The target is a putative Se/S carrier protein-like domain-containing protein from Planctomycetota, and the sequence used here may be a single domain of it.

Target sequence: MTPDTSVATFFTTHAALRAEELVKRAGIPAKLIPAPRHLSADCTIALAYPSEFRDQVGSILGAHGVEASGFHLGDWPV

The site combines the face of a helix with neighbouring strand and loop residues. The binder set against it is a helical minibinder of 78 residues.

Starting binder sequence: QNLYYIKIIKNTLKKLKKANKRQRKEYVSEIYEVVLENDFSAELIELFIEALEEEAEDMEDDEFVKDLKEFFKYKLRR

Co-folded model of the target and the binder:
């Protein structure tokens, strides 16, 4: 069964905020969430988005030099 | 209900002055949770910024305080 929500974690708050801005500009229905505690994130906020956009999110962040600390599949609260 | 959230935010911010690094991360995470789980008006977010500047006056270089201020300003633009 494929999880329908993905989460990106970041090293800094600035990266998380920039990521939401860029991803939303591309029309992806993403939102900031408190970082799930089990993901061991350095930053206390994370970005949640539908898993169907995983590749697009990774491409957008890479193209703009936004470094994610991890990309996670899961059924996360949004 | 606005006064309730201002009081919660202020009380949590007051704890930062006596907190170690782990506790500061936990307290800031509580604030992120409150703001991310509610749809506060720009007027109320401005009051949160004022509370942060008042309660963390001597902590303006602290990494968690700087991150929280950037987050509030980002939410204000949204």
């Amino acid at each position: 069964m494929t999880p329908d929500t993905s989460v990106a974690t970041f090293f800094t708050t600035h990266a998380a905020l920039r990521a939401e801005e860029l991803v939303k500009r591309a029309g992806i229905p993403a939102k900031l969430i408190p970082a799930p505690r089990h993901l061991s994130a350095d930053c206390t906020i994370a970005l949640a988005y539908p898993s169907e956009f995983r590749d697009q999110v990774g491409s957008i962040l890479g193209a703009h030099g936004v470094e994610a600390s991890g990309f996670h599949l899961g059924d996360w609260p949004v | 209900q606005n006064l309730y959230y201002i009081k919660i935010i202020k009380n949590t911010l007051k704890k930062l002055k006596k907190a170690n690094k782990r506790q500061r991360k936990e307290y800031v995470s509580e604030i992120y949770e409150v703001v991310l789980e509610n749809d506060f008006s720009a007027e109320l977010i401005e009051l949160f910024i004022e509370a942060l500047e008042e309660e963390a006056e001597d902590m303006e270089d602290d990494e968690f305080v700087k991150d929280l201020k950037e987050f509030f300003k980002y939410k204000l633009r949204r």

On the target, the helical part of the site presents T13, H14, L17, E20, E21 and K24. Strands supply the nonpolar L32, I33, P34 and I45, and loops add A41, D42 and T44. All structures and binding outcomes here are model predictions, so experiments might show something different.

The starting binder meets this surface with helices 2 and 4. From helix 2, K25 hydrogen bonds to the backbone of target A41 and rests against target T44. Binder Y32 covers target T44 and I45, binder E33 touches target P34, and binder L36 lies across target L32, I33 and P34. From helix 4, D67, E70 and Y74 hydrogen bond to target T13, H14 and E20, respectively. Each trial is built on and compared with the template, meaning the best design so far, which at first is the starting binder.

Trial 1 is Y74A, and predicted binding is much weaker. In the template, this helix 4 tyrosine lies against target L17, E20 and L32 and hydrogen bonds to E20. Alanine keeps only the contact with L17. Tyrosine suits a spot where nonpolar side chains border a carboxylate, because its ring can cover the former while its hydroxyl donates a hydrogen bond to the latter. A methyl group is probably too small for either job, though this change cannot tell which loss costs more. Y74 stays.

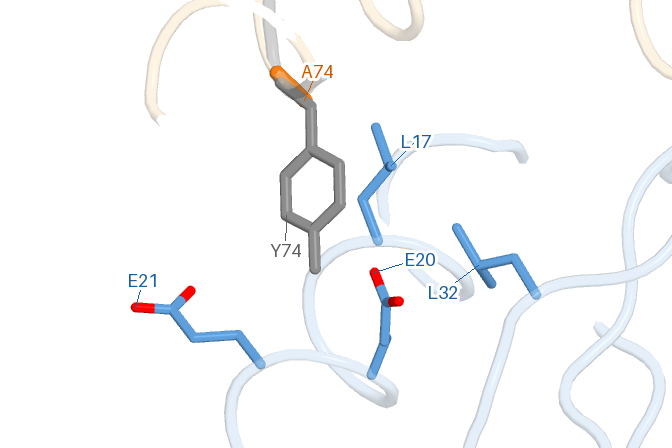
Y74A is shown with the old binder side chain in gray, the new one in orange, and target L17, E20, E21 and L32 in blue. Dashes in these pictures mark polar contacts in a single prediction; some don't hold up in repeat predictions, and the text doesn't count them.

Trial 2, Y5R, gives weaker predicted binding. The position is in binder helix 1, and neither tyrosine nor arginine makes a lasting contact with the target, so the interface offers no explanation. Exchanging an aromatic ring for a flexible, charged side chain may disturb the binder's own packing. The change is dropped.

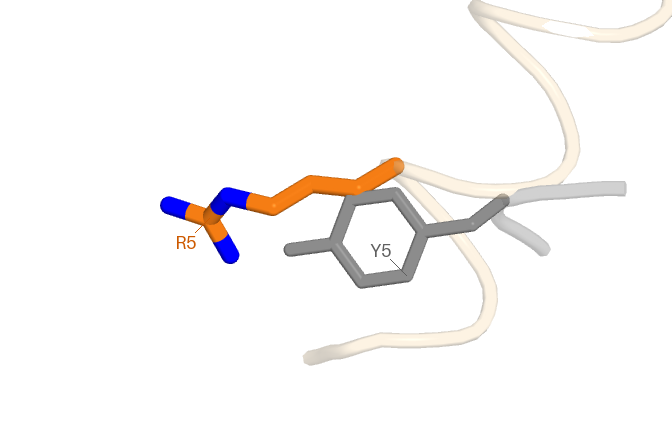
Y5R is shown with the old binder laid onto the new pose and no target residue close enough to draw.

In trial 3, E30Q leaves predicted binding about the same. Although the residue belongs to helix 2, which meets the target, neither the glutamate nor the glutamine engages it consistently. The two are similar in size and differ mainly in charge, so the negative charge here appears to matter little. The template keeps E30.

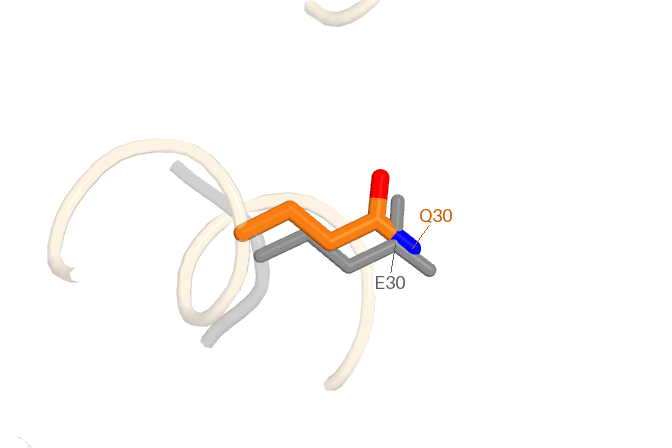
E30Q is seen close up, with no target residue near enough to appear.

Trial 4 makes the change K25F, and predicted binding becomes far weaker. Phenylalanine preserves the contact from helix 2 to target T44 but loses the hydrogen bond to the backbone of target A41. Lysine can lay its carbon chain along a surface and still offer an amino group to a backbone carbonyl, whereas the phenylalanine side chain has no donor. The likely lesson is that this target loop needs a polar partner as well as something to lean on. K25 is retained.

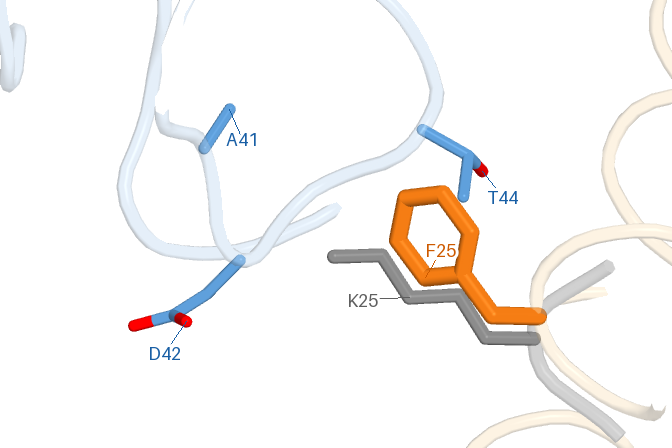
K25F is shown beside target A41, D42 and T44.

Trial 5 combines L13I/Y32F/E33T/K73H, and predicted binding is stronger. In helix 2, binder Y32 touches target T44 and I45, while its replacement F32 touches target T13 and I45. Removing the hydroxyl leaves a wholly nonpolar ring, which may sit more comfortably against the isoleucine. Binder T33 meets target P34 just as E33 does, but with a short, uncharged side chain that could be a better neighbour for proline. Binder positions 13, in helix 1, and 73, in helix 4, have no persistent target contact before or after. Because the changes arrive together, none can be credited alone. All four are carried into the new template.

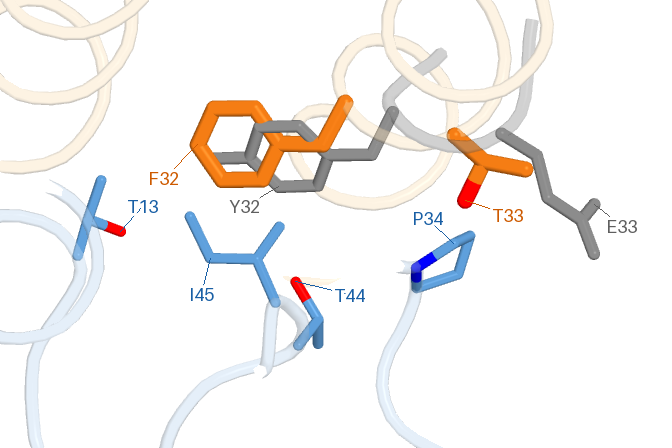
Binder changes Y32F and E33T are shown with target T13, P34, T44 and I45.

With T33V/D67S/F71L/Y74E in trial 6, predicted binding is much weaker. In the template, binder T33 touches target P34 and binder D67 touches target T13. Binder F71 and Y74 both lie against target L17, and Y74 also hydrogen bonds to target E20. The variant cannot be placed reliably on the target, so its contacts are unknown. Y74E is a plausible source of trouble, since it removes a ring and would bring a negative charge near target E20, but the other changes may contribute. None is kept.

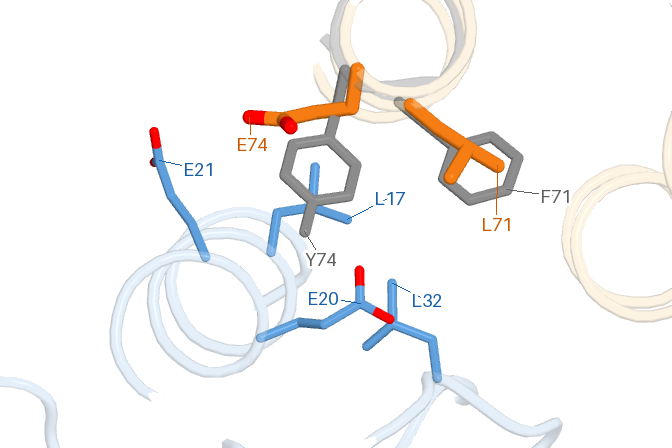
Y74E and F71L are shown near target L17, E20, E21 and L32, with the variant laid onto the earlier design's pose.

Trial 7, F32W/L36E/D67S/Y74F, makes predicted binding far weaker. Its modelled position is too uncertain for new contacts to be read, which leaves only the old ones as a guide. Binder L36 sits on target L32, I33, P34 and I45, a nonpolar patch where burying a glutamate should be costly. Tryptophan needs more room than binder F32 occupies beside target T13 and I45. Serine shortens the binder's reach toward target T13, and Y74F removes the hydroxyl that can bond to target E20. Any of these could matter, and the template stands.

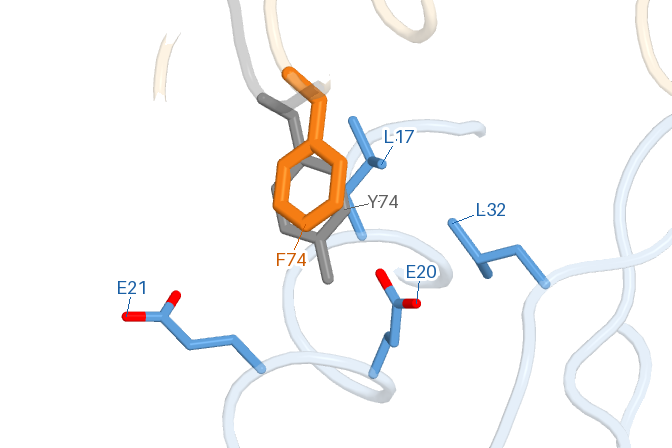
Y74F is shown with target L17, E20, E21 and L32.

Trial 8 is the single change D67I, for which predicted binding is much weaker. The helix 4 aspartate touches target T13 in the template and also hydrogen bonds to it in the starting design. With isoleucine, no dependable arrangement of the complex emerges. A branched hydrocarbon cannot accept a hydrogen bond from the threonine hydroxyl and may also crowd it, so this position probably needs a polar side chain. D67 remains.

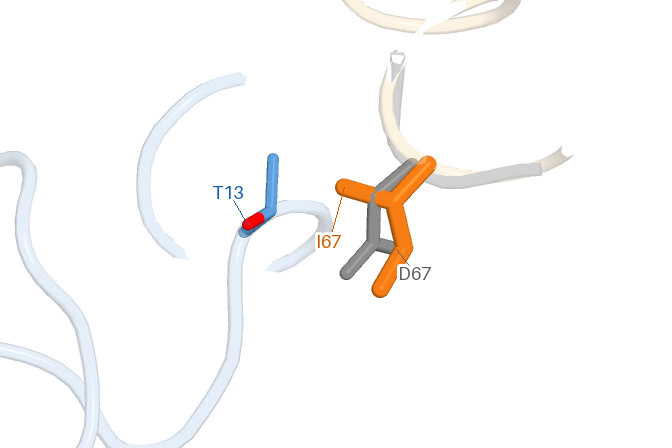
D67I is shown beside target T13, with the variant superimposed on the earlier design's pose.

In trial 9, F71M weakens predicted binding greatly. The phenylalanine on helix 4 rests against target L17, whereas methionine touches target I45 instead. Both side chains are hydrophobic, so that property alone seems insufficient. A broad, rigid ring probably fills the space next to the target helix better than a narrow, flexible chain does. The template keeps F71.

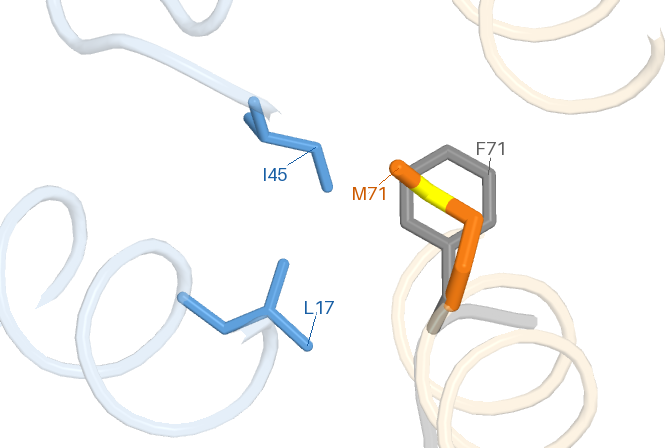
F71M is shown with target L17 and I45.

Trial 10 brings in L3E/V34I/L52A/E54K, and predicted binding is essentially unchanged. Binder position 3 is in helix 1, position 34 in helix 2, and positions 52 and 54 in helix 3. None holds a contact with the target in either design. That may be why the set is tolerated despite including a charge reversal, although opposing effects could also cancel. These changes are not carried forward.

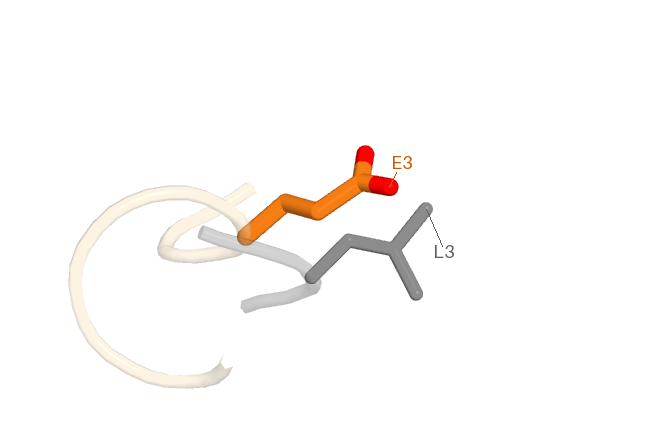
L3E is shown without target residues, as none lies close enough to draw.

Trial 11, K75M, yields stronger predicted binding. Neither lysine nor methionine at this helix 4 position is in regular contact with the target. The difference appears next door, where binder Y74 gains contacts with target E21 and L32 relative to the template. Methionine is uncharged and well suited to helices, and it may adjust the packing of helix 4 so that the tyrosine settles more fully onto the site. That mechanism is an inference, but the gain belongs to this one change. M75 joins the template.

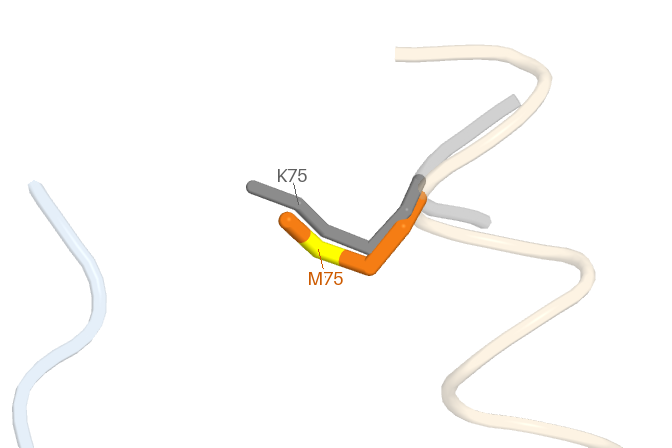
K75M is seen close up, with no target residue within drawing range.

For Y74R, in trial 12, predicted binding is weaker. The template's tyrosine contacts target L17, E20, E21 and L32, with hydrogen bonds to E20 and the backbone of E21. Arginine still touches L17 and E21 and forms a salt bridge with E20, but gives up target L32 and the backbone bond. Elsewhere, binder S29 gains a hydrogen bond to target T44, while binder K25 loses its contact with that residue. Arginine's length and charge seem to replace part of what tyrosine supplies, yet the salt bridge apparently does not make up for the fit of the ring. Y74 is kept.

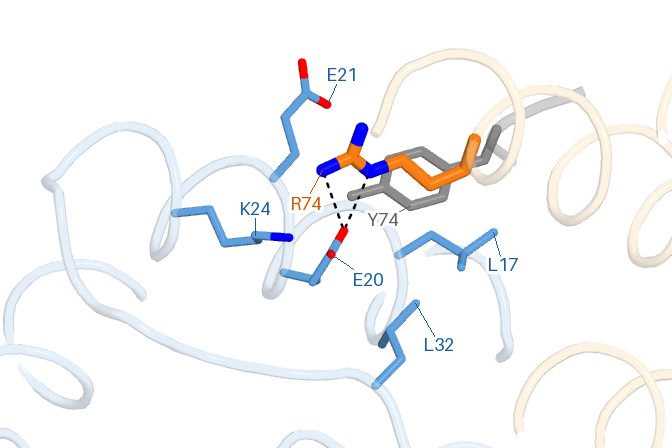
Y74R is shown among target L17, E20, E21, K24 and L32.

Trial 13 is F32L/D67E/E70Y/R77Y, and predicted binding comes out far weaker. Leucine at binder position 32 still meets target I45, and binder E67 preserves the hydrogen bond to target T13. Binder Y70 lies against target H14 and L17 as E70 does, but lacks the hydrogen bond to H14. Binder R77 only grazes target E21, and Y77 has no stable contact. The effects also spread: binder K25 comes away from target T44, and binder Y74 loses both its packing and its backbone hydrogen bond at target E21. Losing a carboxylate partner for the histidine may matter, as may a shift across the interface, but the trial does not separate the causes. The variant is set aside.

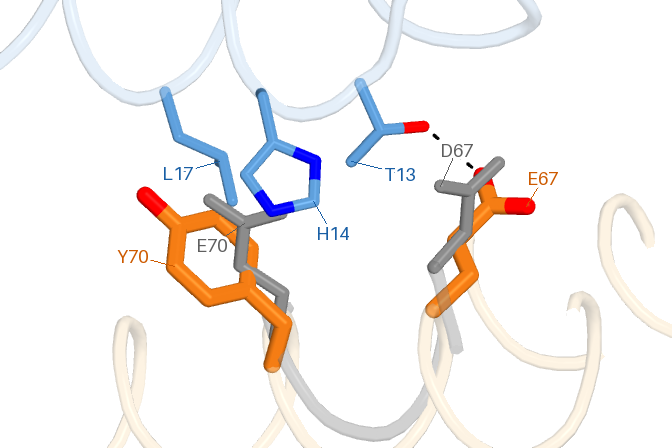
E70Y and D67E are shown with target T13, H14 and L17.

In trial 14, S29N/E70M/Y74V/R78F leads to much weaker predicted binding. In the template, binder S29 touches target T44, binder E70 bonds to target H14, and binder Y74 spans the target's helix and strand. R78, in the binder's terminal loop, forms a salt bridge with target E20 while sitting near the like charge of target K24. The variant has no trustworthy placement to compare with this. Its changes strip polar groups from positions 70, 74 and 78, and valine is much smaller than tyrosine, so several losses probably add up. The template is unaltered.

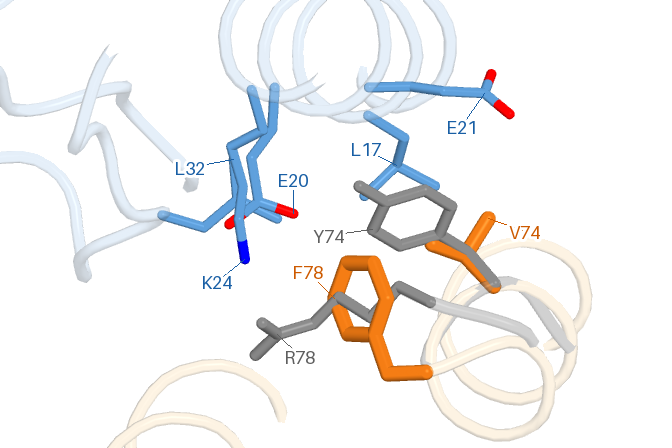
Y74V and R78F are shown near target L17, E20, E21, K24 and L32, with the variant laid onto the earlier design's pose.

Trial 15 applies F32L/F71Y/R77V/R78E, and predicted binding is far weaker. Before the changes, binder F32 and F71 share target I45, with F71 also against target L17. Binder R77 brushes target E21, and binder R78 pairs with target E20. How the variant sits is unresolved, so the explanation rests on chemistry. F71Y would put a hydroxyl among nonpolar side chains, and R78E would turn attraction to target E20 into repulsion, even if it suits target K24 better. Neither effect is isolated, and none of the changes is adopted.

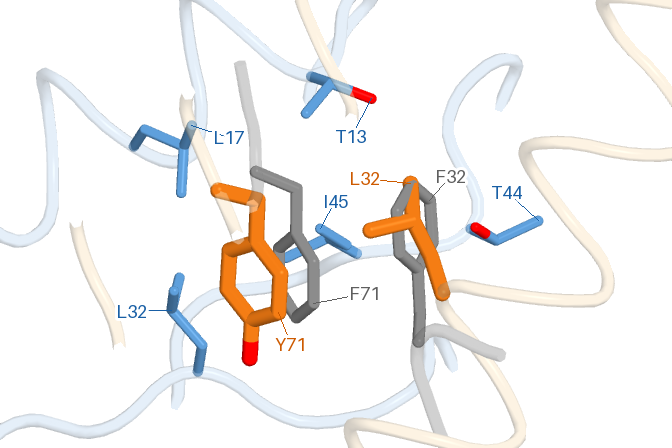
Binder changes F71Y and F32L are shown with target T13, L17, L32, T44 and I45.

With Q1S in trial 16, predicted binding is stronger. This residue lies in the loop at the binder's N-terminus, and neither glutamine nor serine has a sustained contact with the target. The contacts therefore do not explain the gain. Serine often caps the start of a helix and might steady helix 1, but that is conjecture. S1 enters the template.

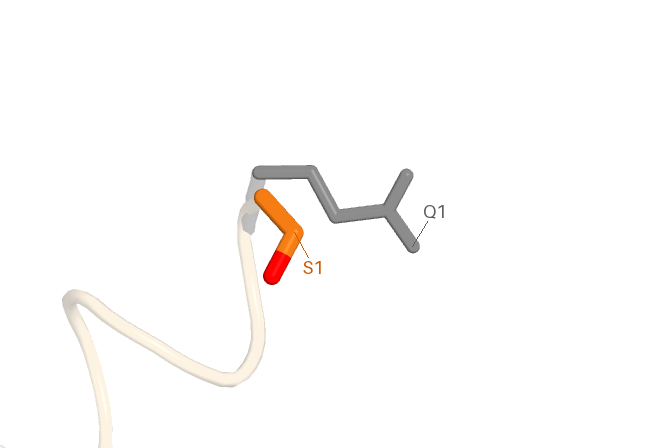
Q1S is shown with no target residue close enough to include.

Trial 17, L36F/E70D/R77Y/R78Y, leaves predicted binding much weaker. In the template, binder L36 covers target L32, I33, P34 and I45, and binder E70 hydrogen bonds to target H14. Binder R77 now forms a salt bridge with target E21, alongside that between binder R78 and target E20. The variant's complex is too uncertain to interpret. Phenylalanine may be too bulky for the leucine's place, aspartate may fall short of the histidine, and the tyrosines remove the positive charges facing the target's glutamates. Their separate costs are unknown, and the changes are discarded.

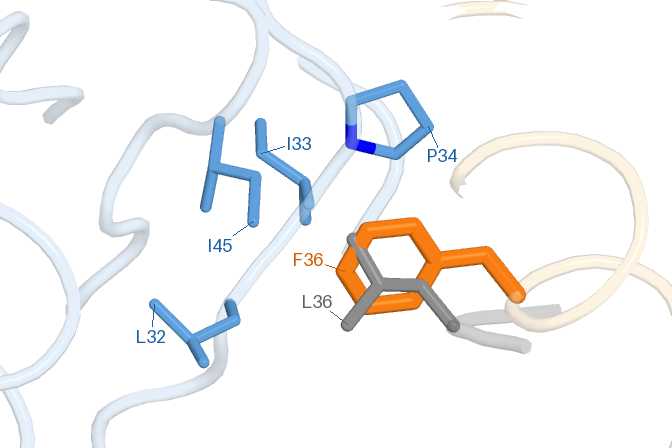
Binder change L36F is shown against target L32, I33, P34 and I45.

The best design overall is the template from trial 16, which carries Q1S/L13I/Y32F/E33T/K73H/K75M. Its predicted binding is far stronger than that of the starting binder, and its interface is modelled with confidence.

Final binder sequence: SNLYYIKIIKNTIKKLKKANKRQRKEYVSEIFTVVLENDFSAELIELFIEALEEEAEDMEDDEFVKDLKEFFHYMLRR

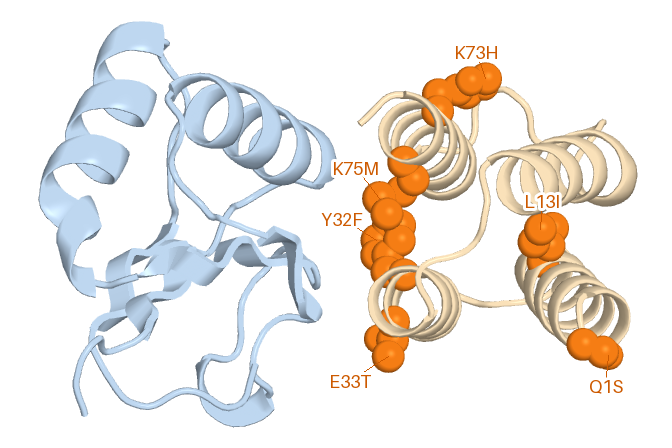
The whole final complex is shown with the target in pale blue, the binder in pale orange, and side chains that differ from the start as orange spheres.

For this target, the predictions favor a nonpolar centre bordered by well-matched polar groups. In the centre, binder F32 meets target I45, binder T33 meets target P34, binder L36 covers the strand patch, and binder F71 joins target L17 to I45. The aromatic residues of helix 4 have direct support from single changes. Position 71 prefers phenylalanine to methionine, and position 74 prefers tyrosine, which combines a ring with hydrogen bonding, to either alanine or arginine. The preferences at binder positions 32, 33 and 36 are less certain, because those residues change only in groups.

Around the edge, the predictions favor a long hydrogen bond donor, binder K25, for the target's loop backbone, which it reaches at D42 in the final design. They also favor a polar acceptor, binder D67, opposite target T13. Binder E70 pairs with target H14, and binder R77 and R78 with target E21 and E20. These look worth preserving, though the evidence again comes from combined changes. Positions outside the interface count too, since binder M75 and S1 each strengthen predicted binding and Y5R weakens it.

The clearest things to avoid, on these predictions, are shrinking binder Y74, trading the ring of F71 for a flexible chain, and putting hydrocarbon side chains in place of K25 or D67. More tentatively, a binder should keep charge away from the target's nonpolar strand patch and retain positive partners for its helical glutamates.